Designing a nanobody against a GWxTD domain-containing protein

The target is a GWxTD domain-containing protein from Candidatus Chrysopegis kryptomonas, or possibly one domain of it. Its binding site spans several strands, their neighboring loops and a short helical stretch.

Target sequence: MYSKLKGVDAKRRFLGLFWAKRGGVEFRRKYLDRVQQANEKFTTRFAPGWKTDRGRVYIIYGPPDDVERYPYTENMKPYEIWHYYNLQGGVIFVFGDRTGFGSYELLHSTLVGEVKNQDWMYLLMQR

The binder is a nanobody (VHH) of 117 residues.

Starting sequence: QVQLQESGGGLVQPGGSLRLSCAASGSTISLNVMGWYRQAPGKQRELVAAIFRRGLTVYADSVKGRFTISRDNAKNTVYLQMNSLKPEDTAVYYCTAQKPGSRVRYWGQGTQVTVSS

Modelled complex:
């Protein structure tokens, strides 16, 4: 009864068809593309891009729809605001370079389930 | 290229209110962040409040619940409603604006706010 399905090749073919029908191949390709892009965009001297906070957000949620960059702020550390217009009806992520070495940390997000710190700008002041 | 003009400062008793306005003119496209700093005599300039074009706001802890920043993008104008004013709010209030990616931060001339009985 089950003898036809005991072969390793039969199980491998069934699992391959199963994942192909569920779009698993396309999801894996998209994930790997994002990991590569995160490494190209966010790698620092201290960490590969996929290990950075910007890398995590990029991989999980995809490329942002818009990025505001403020690298030249008097009396403040550099920061970026990432906009996602269609995620939860519109959310942002705020990343700041508190060390000054290009290692942007996630400081604040309006996305439910992410870190919230409405005082994030104070963390970037040099006082 | 961008000029900022503040108005609405003055003398007020403790517990009173003032509304500051700052109108931007000139090359105002992409003034995504606008806000207010203040400087009291003998102190360093400090952030009071900021507002981004898409509505994100930031406040100093010392003014939360008392001050409200708002903006009219059509008029390129930012407002600071200051309620329950205290003597420690006495300062020159400066309007600021910045374009993303720019080295230039624009500053107004400042408007005096004095809270005294």
């Amino acid at each position: 009864m089950y003898s036809k399905l005991k072969g390793v090749d039969a199980k491998r073919r069934f699992l391959g068809l199963f994942w192909a029908k569920r779009g698993g191949v396309e999801f894996r390709r998209k994930y790997l593309d994002r990991v590569q892009q995160a490494n190209e965009k966010f790698t620092t001297r201290f960490a590969p891009g996929w290990k950075t906070d910007r890398g995590r957000v990029y991989i999980i949620y995809g490329p942002p729809d818009d990025v505001e960059r403020y690298p030249y702020t008097e009396n403040m550390k550099p920061y970026e605001i990432w906009h996602y217009y269609n995620l939860q009806g519109g959310v942002i992520f705020v990343f700041g370079d508190r060390t000054g070495f290009g290692s942007y940390e996630l400081l604040h997000s309006t996305l439910v389930g992410e870190v919230k710190n409405q005082d994030w700008m104070y963390l970037l002041m040099q006082r | 290229q961008v000029q900022l003009q503040e108005s609405g400062g003055g003398l007020v008793q403790p517990g009173g209110s003032l509304r500051l306005s700052c109108a931007a003119s000139g090359s105002t496209i992409s003034l995504n962040v606008m806000g207010w700093y203040r400087q009291a005599p003998g102190k360093q300039r400090e952030l009071v409040a900021a507002i981004f074009r898409r509505g994100l706001t930031v406040y100093a802890d010392s003014v939360k619940g008392r001050f409200t920043i708002s903006r009219d993008n059509a008029k390129n104008t930012v407002y600071l409603q200051m309620n329950s004013l205290k003597p420690e709010d006495t300062a020159v209030y400066y309007c600021t604006a910045q374009k993303p990616g720019s080295r230039v931060r624009y500053w107004g001339q400042g408007t005096q706010v004095t809270v005294s009985s």

Numbering is sequential along each chain and follows no antibody scheme. All structures and binding effects here are computed predictions, with no experimental measurement behind them.

At the start, the binder's CDR2 residues F52, L56 and V58 cover a hydrophobic patch formed by the target's Y70, Y79, I81, I92, W120 and M121. CDR1 lies by the target's E68 and Y70, and CDR3 runs along R69 to Y72. Each round applies replacements to the best design so far, called the template.

1. With R103T+R105E, both in CDR3, predicted affinity rises, and this design becomes the template. The binder's R103 lay against the target's Y72, while threonine reaches both P71 and Y72. R105 only grazed the target's T73, whereas glutamate rests against T73 and N75 and hydrogen bonds to both. A carboxylate is a good acceptor for hydroxyl and amide donors, which may explain the gain, but the round does not separate the two replacements.

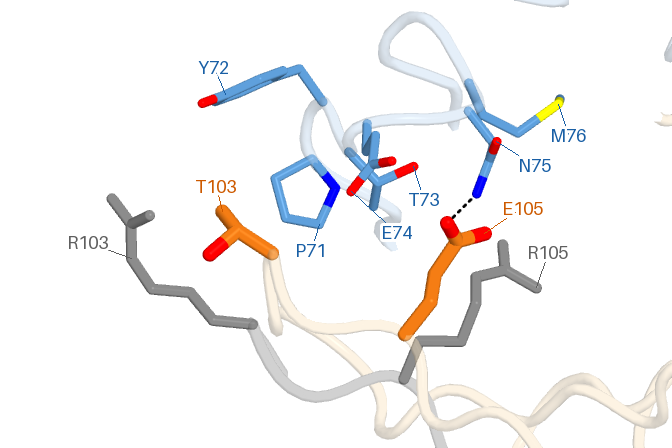
R103T+R105E near the target's P71, Y72, T73 and N75, with old side chains in gray, new ones in orange and target residues in blue. Each close-up shows one of several predicted models, with close polar atoms joined by dashes; only those that persist from model to model count as bonds in the text.

2. For N32R+F52N+G101N, the predicted effect is strongly negative, and the template stays. The variant cannot be placed reliably on the target, so only the old contacts are known. In CDR1, N32 touched the target's Y70; in CDR2, F52 lay among Y70, Y79, I81, W120 and M121; in CDR3, G101 formed a backbone hydrogen bond with R69. Exchanging a central aromatic ring for a small polar group is a plausible cause, though the other replacements may contribute.

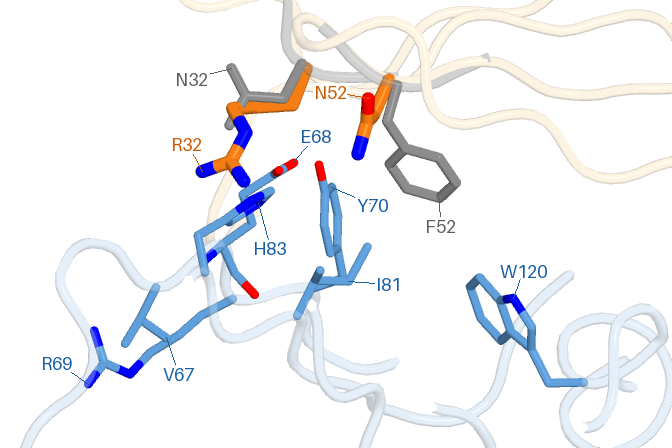
N32R+F52N laid onto the template's pose, near the target's E68, Y70, I81 and W120.

3. V58F, in CDR2, gives higher predicted affinity and is carried forward. Valine touched the target's W120 and M121. The larger ring leaves W120 and spreads across D119, M121, Y122 and M125, probably burying more of the helical stretch. In the binder's framework, D61 gains a backbone hydrogen bond to the target's Y122 as L47 loses one.

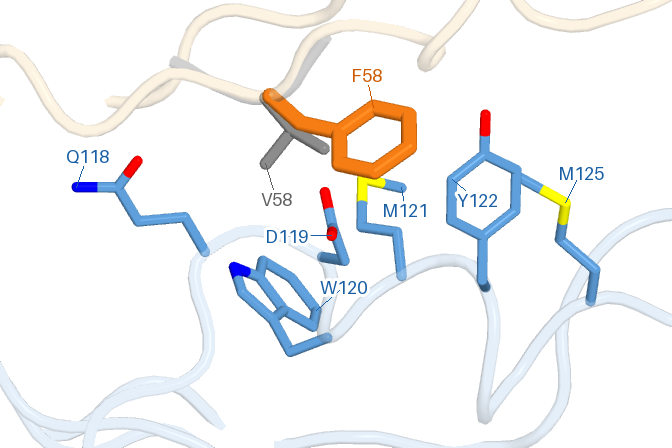
V58F beside the target's D119, W120, M121, Y122 and M125.

4. The pair V33L+P100T is predicted to be helpful and joins the template. In CDR1, V33 sat against the target's Y70, while leucine only brushes Y70 and Y79. In CDR3, threonine keeps proline's contact with the target's E68 but loses Y70. The binder's R45 gains a hydrogen bond to the target's N75, but its R53 loses salt bridges to D66 and E68. These contacts do not explain the improvement.

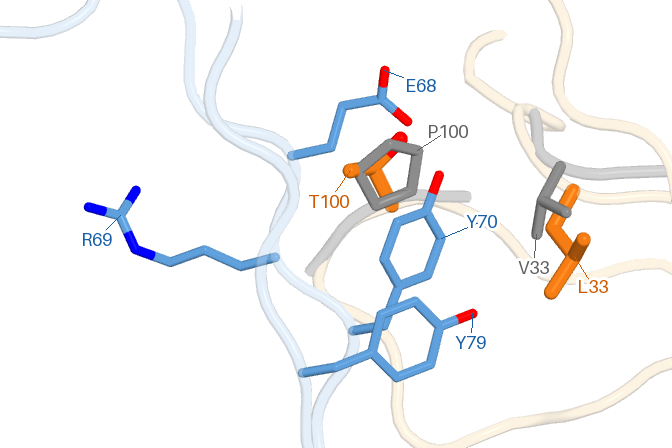
V33L+P100T near the target's E68, Y70 and Y79.

5. N32G lowers predicted affinity, so the template is unchanged. Asparagine and glycine both make only glancing contact with the target's E68 and Y70. Farther away, the binder's L33 gains a backbone hydrogen bond to the target's Y70, while R45 and E105 lose their hydrogen bonds to N75. Any cost seems indirect, perhaps through a shift in how the loops sit.

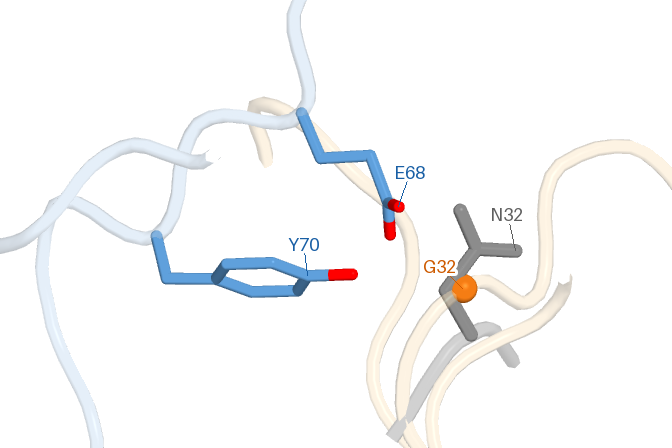
N32G beside the target's E68 and Y70.

6. With L56E+Y59F, both in CDR2, predicted affinity falls sharply, and the pair is dropped. No dependable model of the complex emerges. The binder's L56 had nestled against the target's I92 and W120, while Y59 scarcely reached D119 and Y122. Burying a charge among hydrophobic side chains is costly, so L56E is the likelier cause, although it is not tested alone.

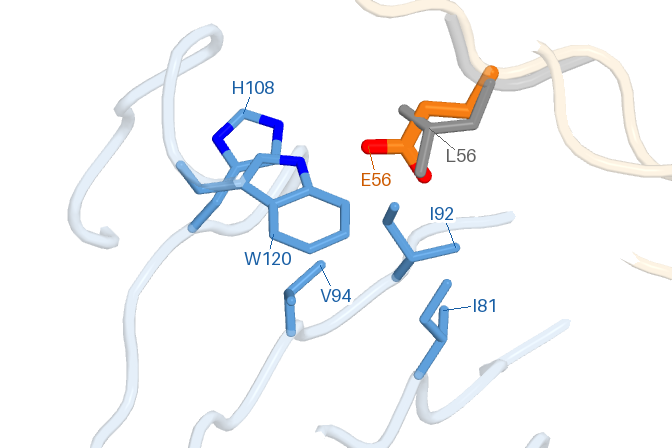
L56E laid onto the template's pose, near the target's I81, I92, V94 and W120.

7. The predicted effect of S30G+N32G+T100E is positive, and all three enter the template. In CDR1, position 30 has no lasting target contact before or after, and position 32 remains marginal. The binder's E100 keeps threonine's contact with the target's E68 and adds Y70, which L33 now also lies against. This may offset the expected repulsion between the two glutamates. N32G was predicted to be harmful alone, so its effect may depend on its partners, or they may simply outweigh it.

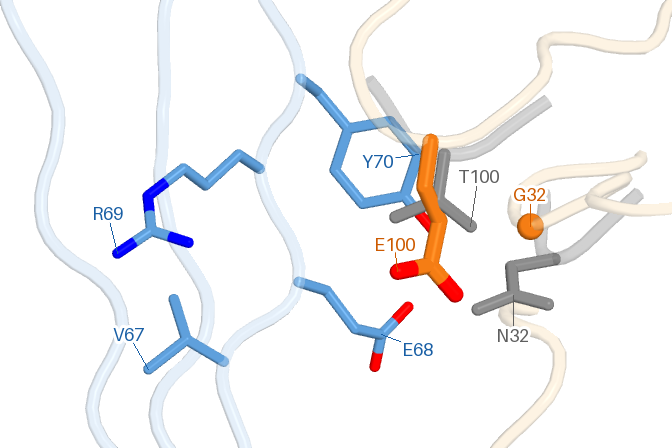
N32G+T100E near the target's V67, E68, R69 and Y70.

8. Predicted affinity is lower with E100V+V104I, both in CDR3, and neither is kept. Valine removes the like-charge pairing with the target's E68 and still touches it, but loses Y70. Position 104 has no stable target contact with either side chain. The binder's T103 also leaves the target's P71, and E105 loses its hydrogen bond to T73, suggesting a small rearrangement of CDR3.

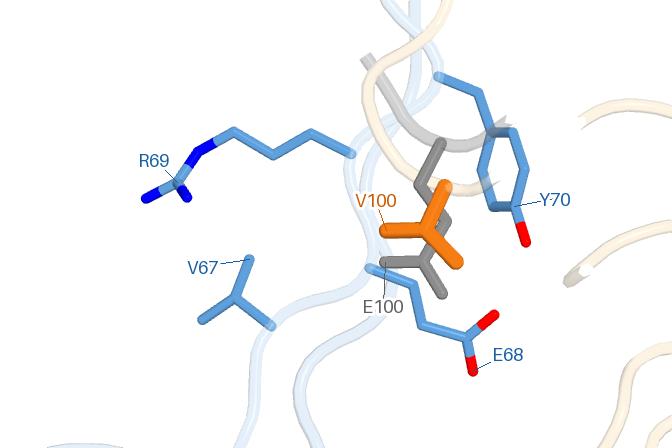
E100V near the target's V67, E68, R69 and Y70.

9. F52L+F58M+Q98Y is predicted to be very harmful, and the template stands. Where the binder's F52 met the target's Y70, Y79, I81 and W120, leucine reaches only I81. Where F58 covered D119, M121, Y122 and M125, methionine reaches only M121. In CDR3, tyrosine keeps Q98's contact with the target's Y70 and adds M76. Both CDR2 positions remain hydrophobic, so the shrunken contact suggests that size and shape matter too, though no single replacement can be blamed.

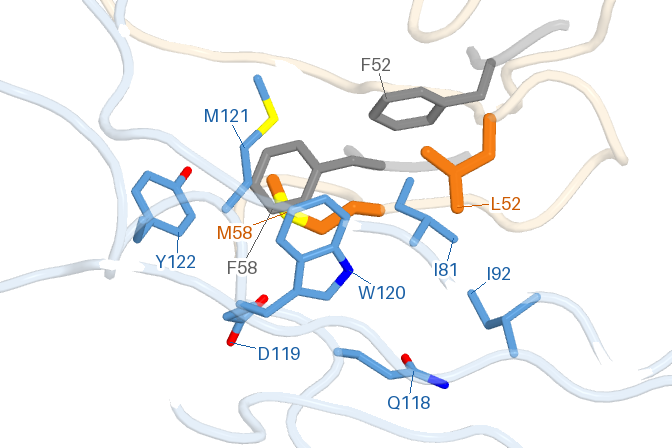
F52L+F58M near the target's I81, W120, M121 and Y122.

10. E100V alone leaves predicted affinity about the same, and the template keeps glutamate. This time valine touches both E68 and Y70 of the target, and the binder's R53 gains a salt bridge to D66. Removing the like-charge pairing brings no net benefit, so position 100 apparently need not be charged or uncharged in particular. The loss in round 8 therefore points to V104I, alone or in combination with E100V.

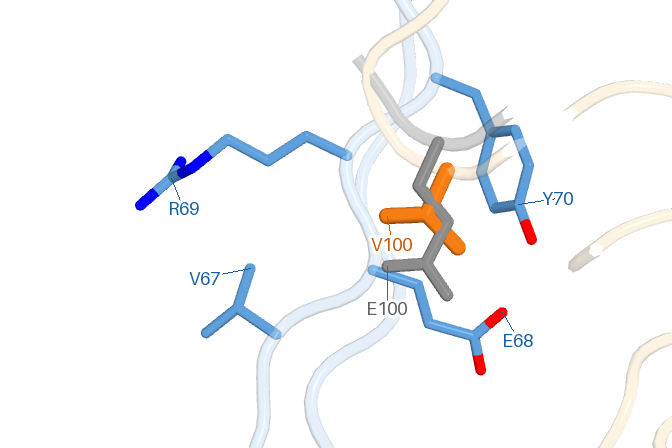
E100V beside the target's E68, R69 and Y70.

11. R54T+E100W gives much lower predicted affinity and is set aside. In CDR2, R54 formed salt bridges with the target's D66 and E68 and lay against H83; threonine keeps only the H83 contact. Tryptophan at binder position 100 touches the target's E68 but loses Y70, and the binder's E105 loses its hydrogen bonds to T73 and N75. Removing a positive charge from this acidic patch could account for the drop, as could a bulky ring displacing CDR3.

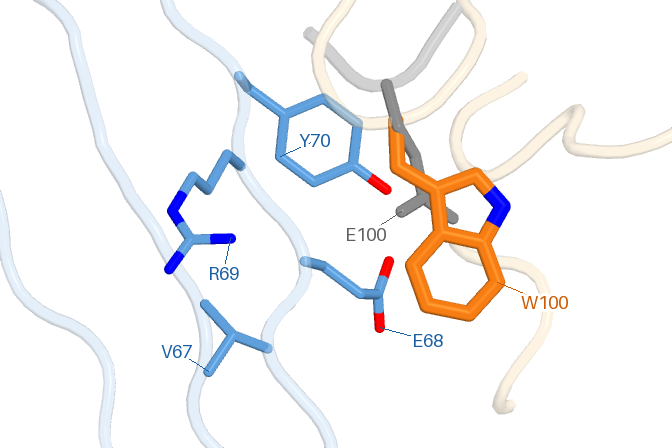
E100W near the target's V67, E68, R69 and Y70.

12. With L33I+F52K+S102F, the predicted effect is strongly negative, and the template is retained. The variant's position on the target is too uncertain to read contacts from. Previously, the binder's L33 touched the target's Y70, F52 filled the hydrophobic patch, and S102 in CDR3 skimmed P71 and T73. Lysine would bring a charge among the target's Y70, Y79, I81 and W120, making F52K the leading suspect.

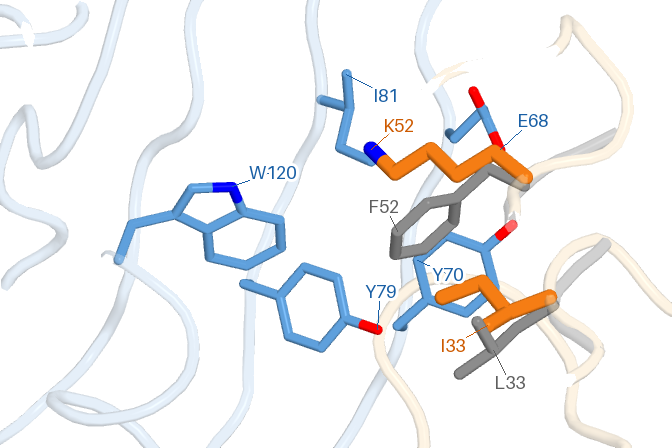
L33I+F52K laid onto the template's pose, near the target's Y70, Y79, I81 and W120.

13. For L33Y+F52K+E105T, predicted affinity falls steeply, so these replacements are discarded. Again no trustworthy binding arrangement is found. The changes put at risk the binder's L33 contact with the target's Y70, the F52 contacts, and the E105 hydrogen bonds to T73 and N75. F52K is shared with round 12, which strengthens the case against it without isolating it.

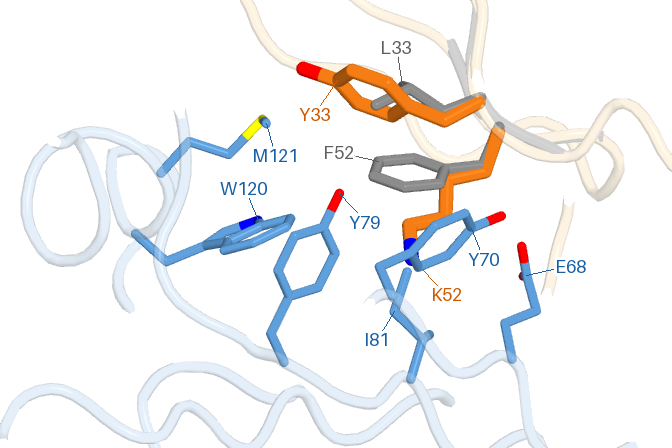
L33Y+F52K laid onto the template's pose, near the target's Y70, Y79, I81, W120 and M121.

14. F58V+E105L is predicted to be harmless but no improvement, and the template stays. Valine returns to the target's W120 and M121, and the binder's D61 loses its hold on Y122. Leucine still rests against the target's T73 and N75, without glutamate's hydrogen bonds. Given round 3, one might expect a loss. Leucine may compensate for it, or the ring at position 58 may matter less in this template.

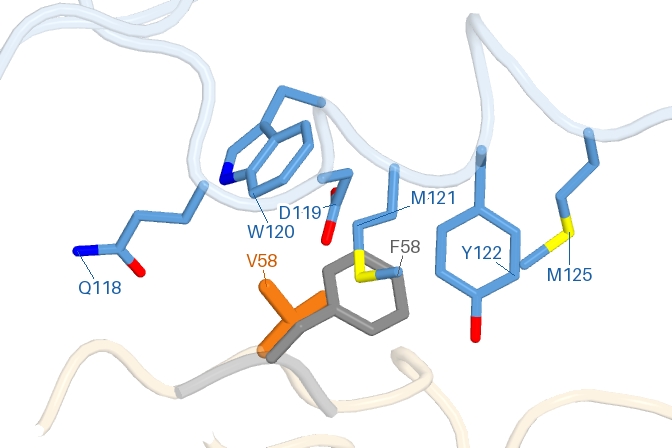
F58V beside the target's D119, W120, M121, Y122 and M125.

15. With E100P+T103R+E105R, predicted affinity is essentially unchanged, and the template is kept. All three restore starting CDR3 residues. Proline touches the target's E68 and Y70 without a like charge, R103 contacts Y72 instead of P71, and R105 only just reaches T73. The binder's R53 takes over the salt bridge to the target's D66 from R54. Undoing round 1 has no net cost here, so its benefit appears to depend on the surrounding sequence or to be offset by these other changes.

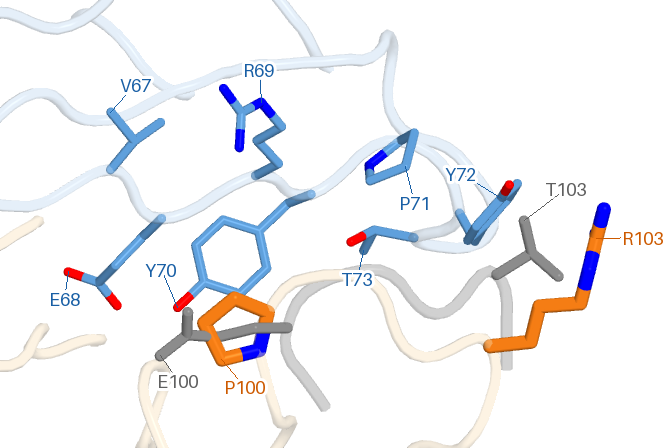
E100P+T103R near the target's E68, Y70, P71 and Y72.

The best design is the template from round 7, carrying S30G+N32G+V33L+V58F+P100E+R103T+R105E. Its predicted affinity is much higher than the starting design's, and its interface is modelled with confidence.

Final sequence: QVQLQESGGGLVQPGGSLRLSCAASGSTIGLGLMGWYRQAPGKQRELVAAIFRRGLTFYADSVKGRFTISRDNAKNTVYLQMNSLKPEDTAVYYCTAQKEGSTVEYWGQGTQVTVSS

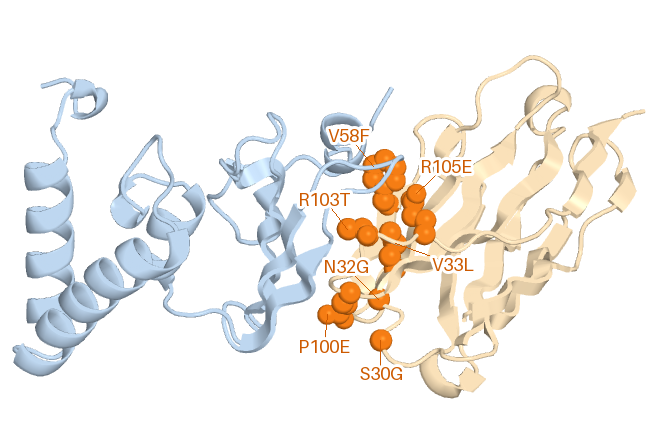
The whole final complex, with the target in pale blue, the binder in pale orange and side chains that differ from the start as orange spheres.

The predictions favor a binder built around CDR2. They favor an aromatic ring at position 52 against the target's Y70, Y79, I81 and W120, a hydrophobic side chain at 56 against I81, I92 and W120, and arginine at 54 beside D66 and E68. Every variant that replaces one of these fares much worse in the predictions, although each also carries other replacements. Phenylalanine at binder position 58, covering the target's M121, Y122 and M125, gives the only predicted gain traced to a single replacement, though valine is tolerated alongside E105L.

Around this core, the best design keeps the binder's L47 against the target's M121 and M125, the K64 salt bridge to D119 and the G101 backbone hydrogen bond to R69. CDR3 is otherwise more permissive: glutamate, valine or proline can serve at position 100, and glutamate or leucine at 105 can lie against the target's T73 and N75. The predictions argue against polar, charged or smaller residues at binder position 52, a charge at 56, and losing the positive charge at 54. They also advise caution with tryptophan at 100, with V104I, and with N32G on its own.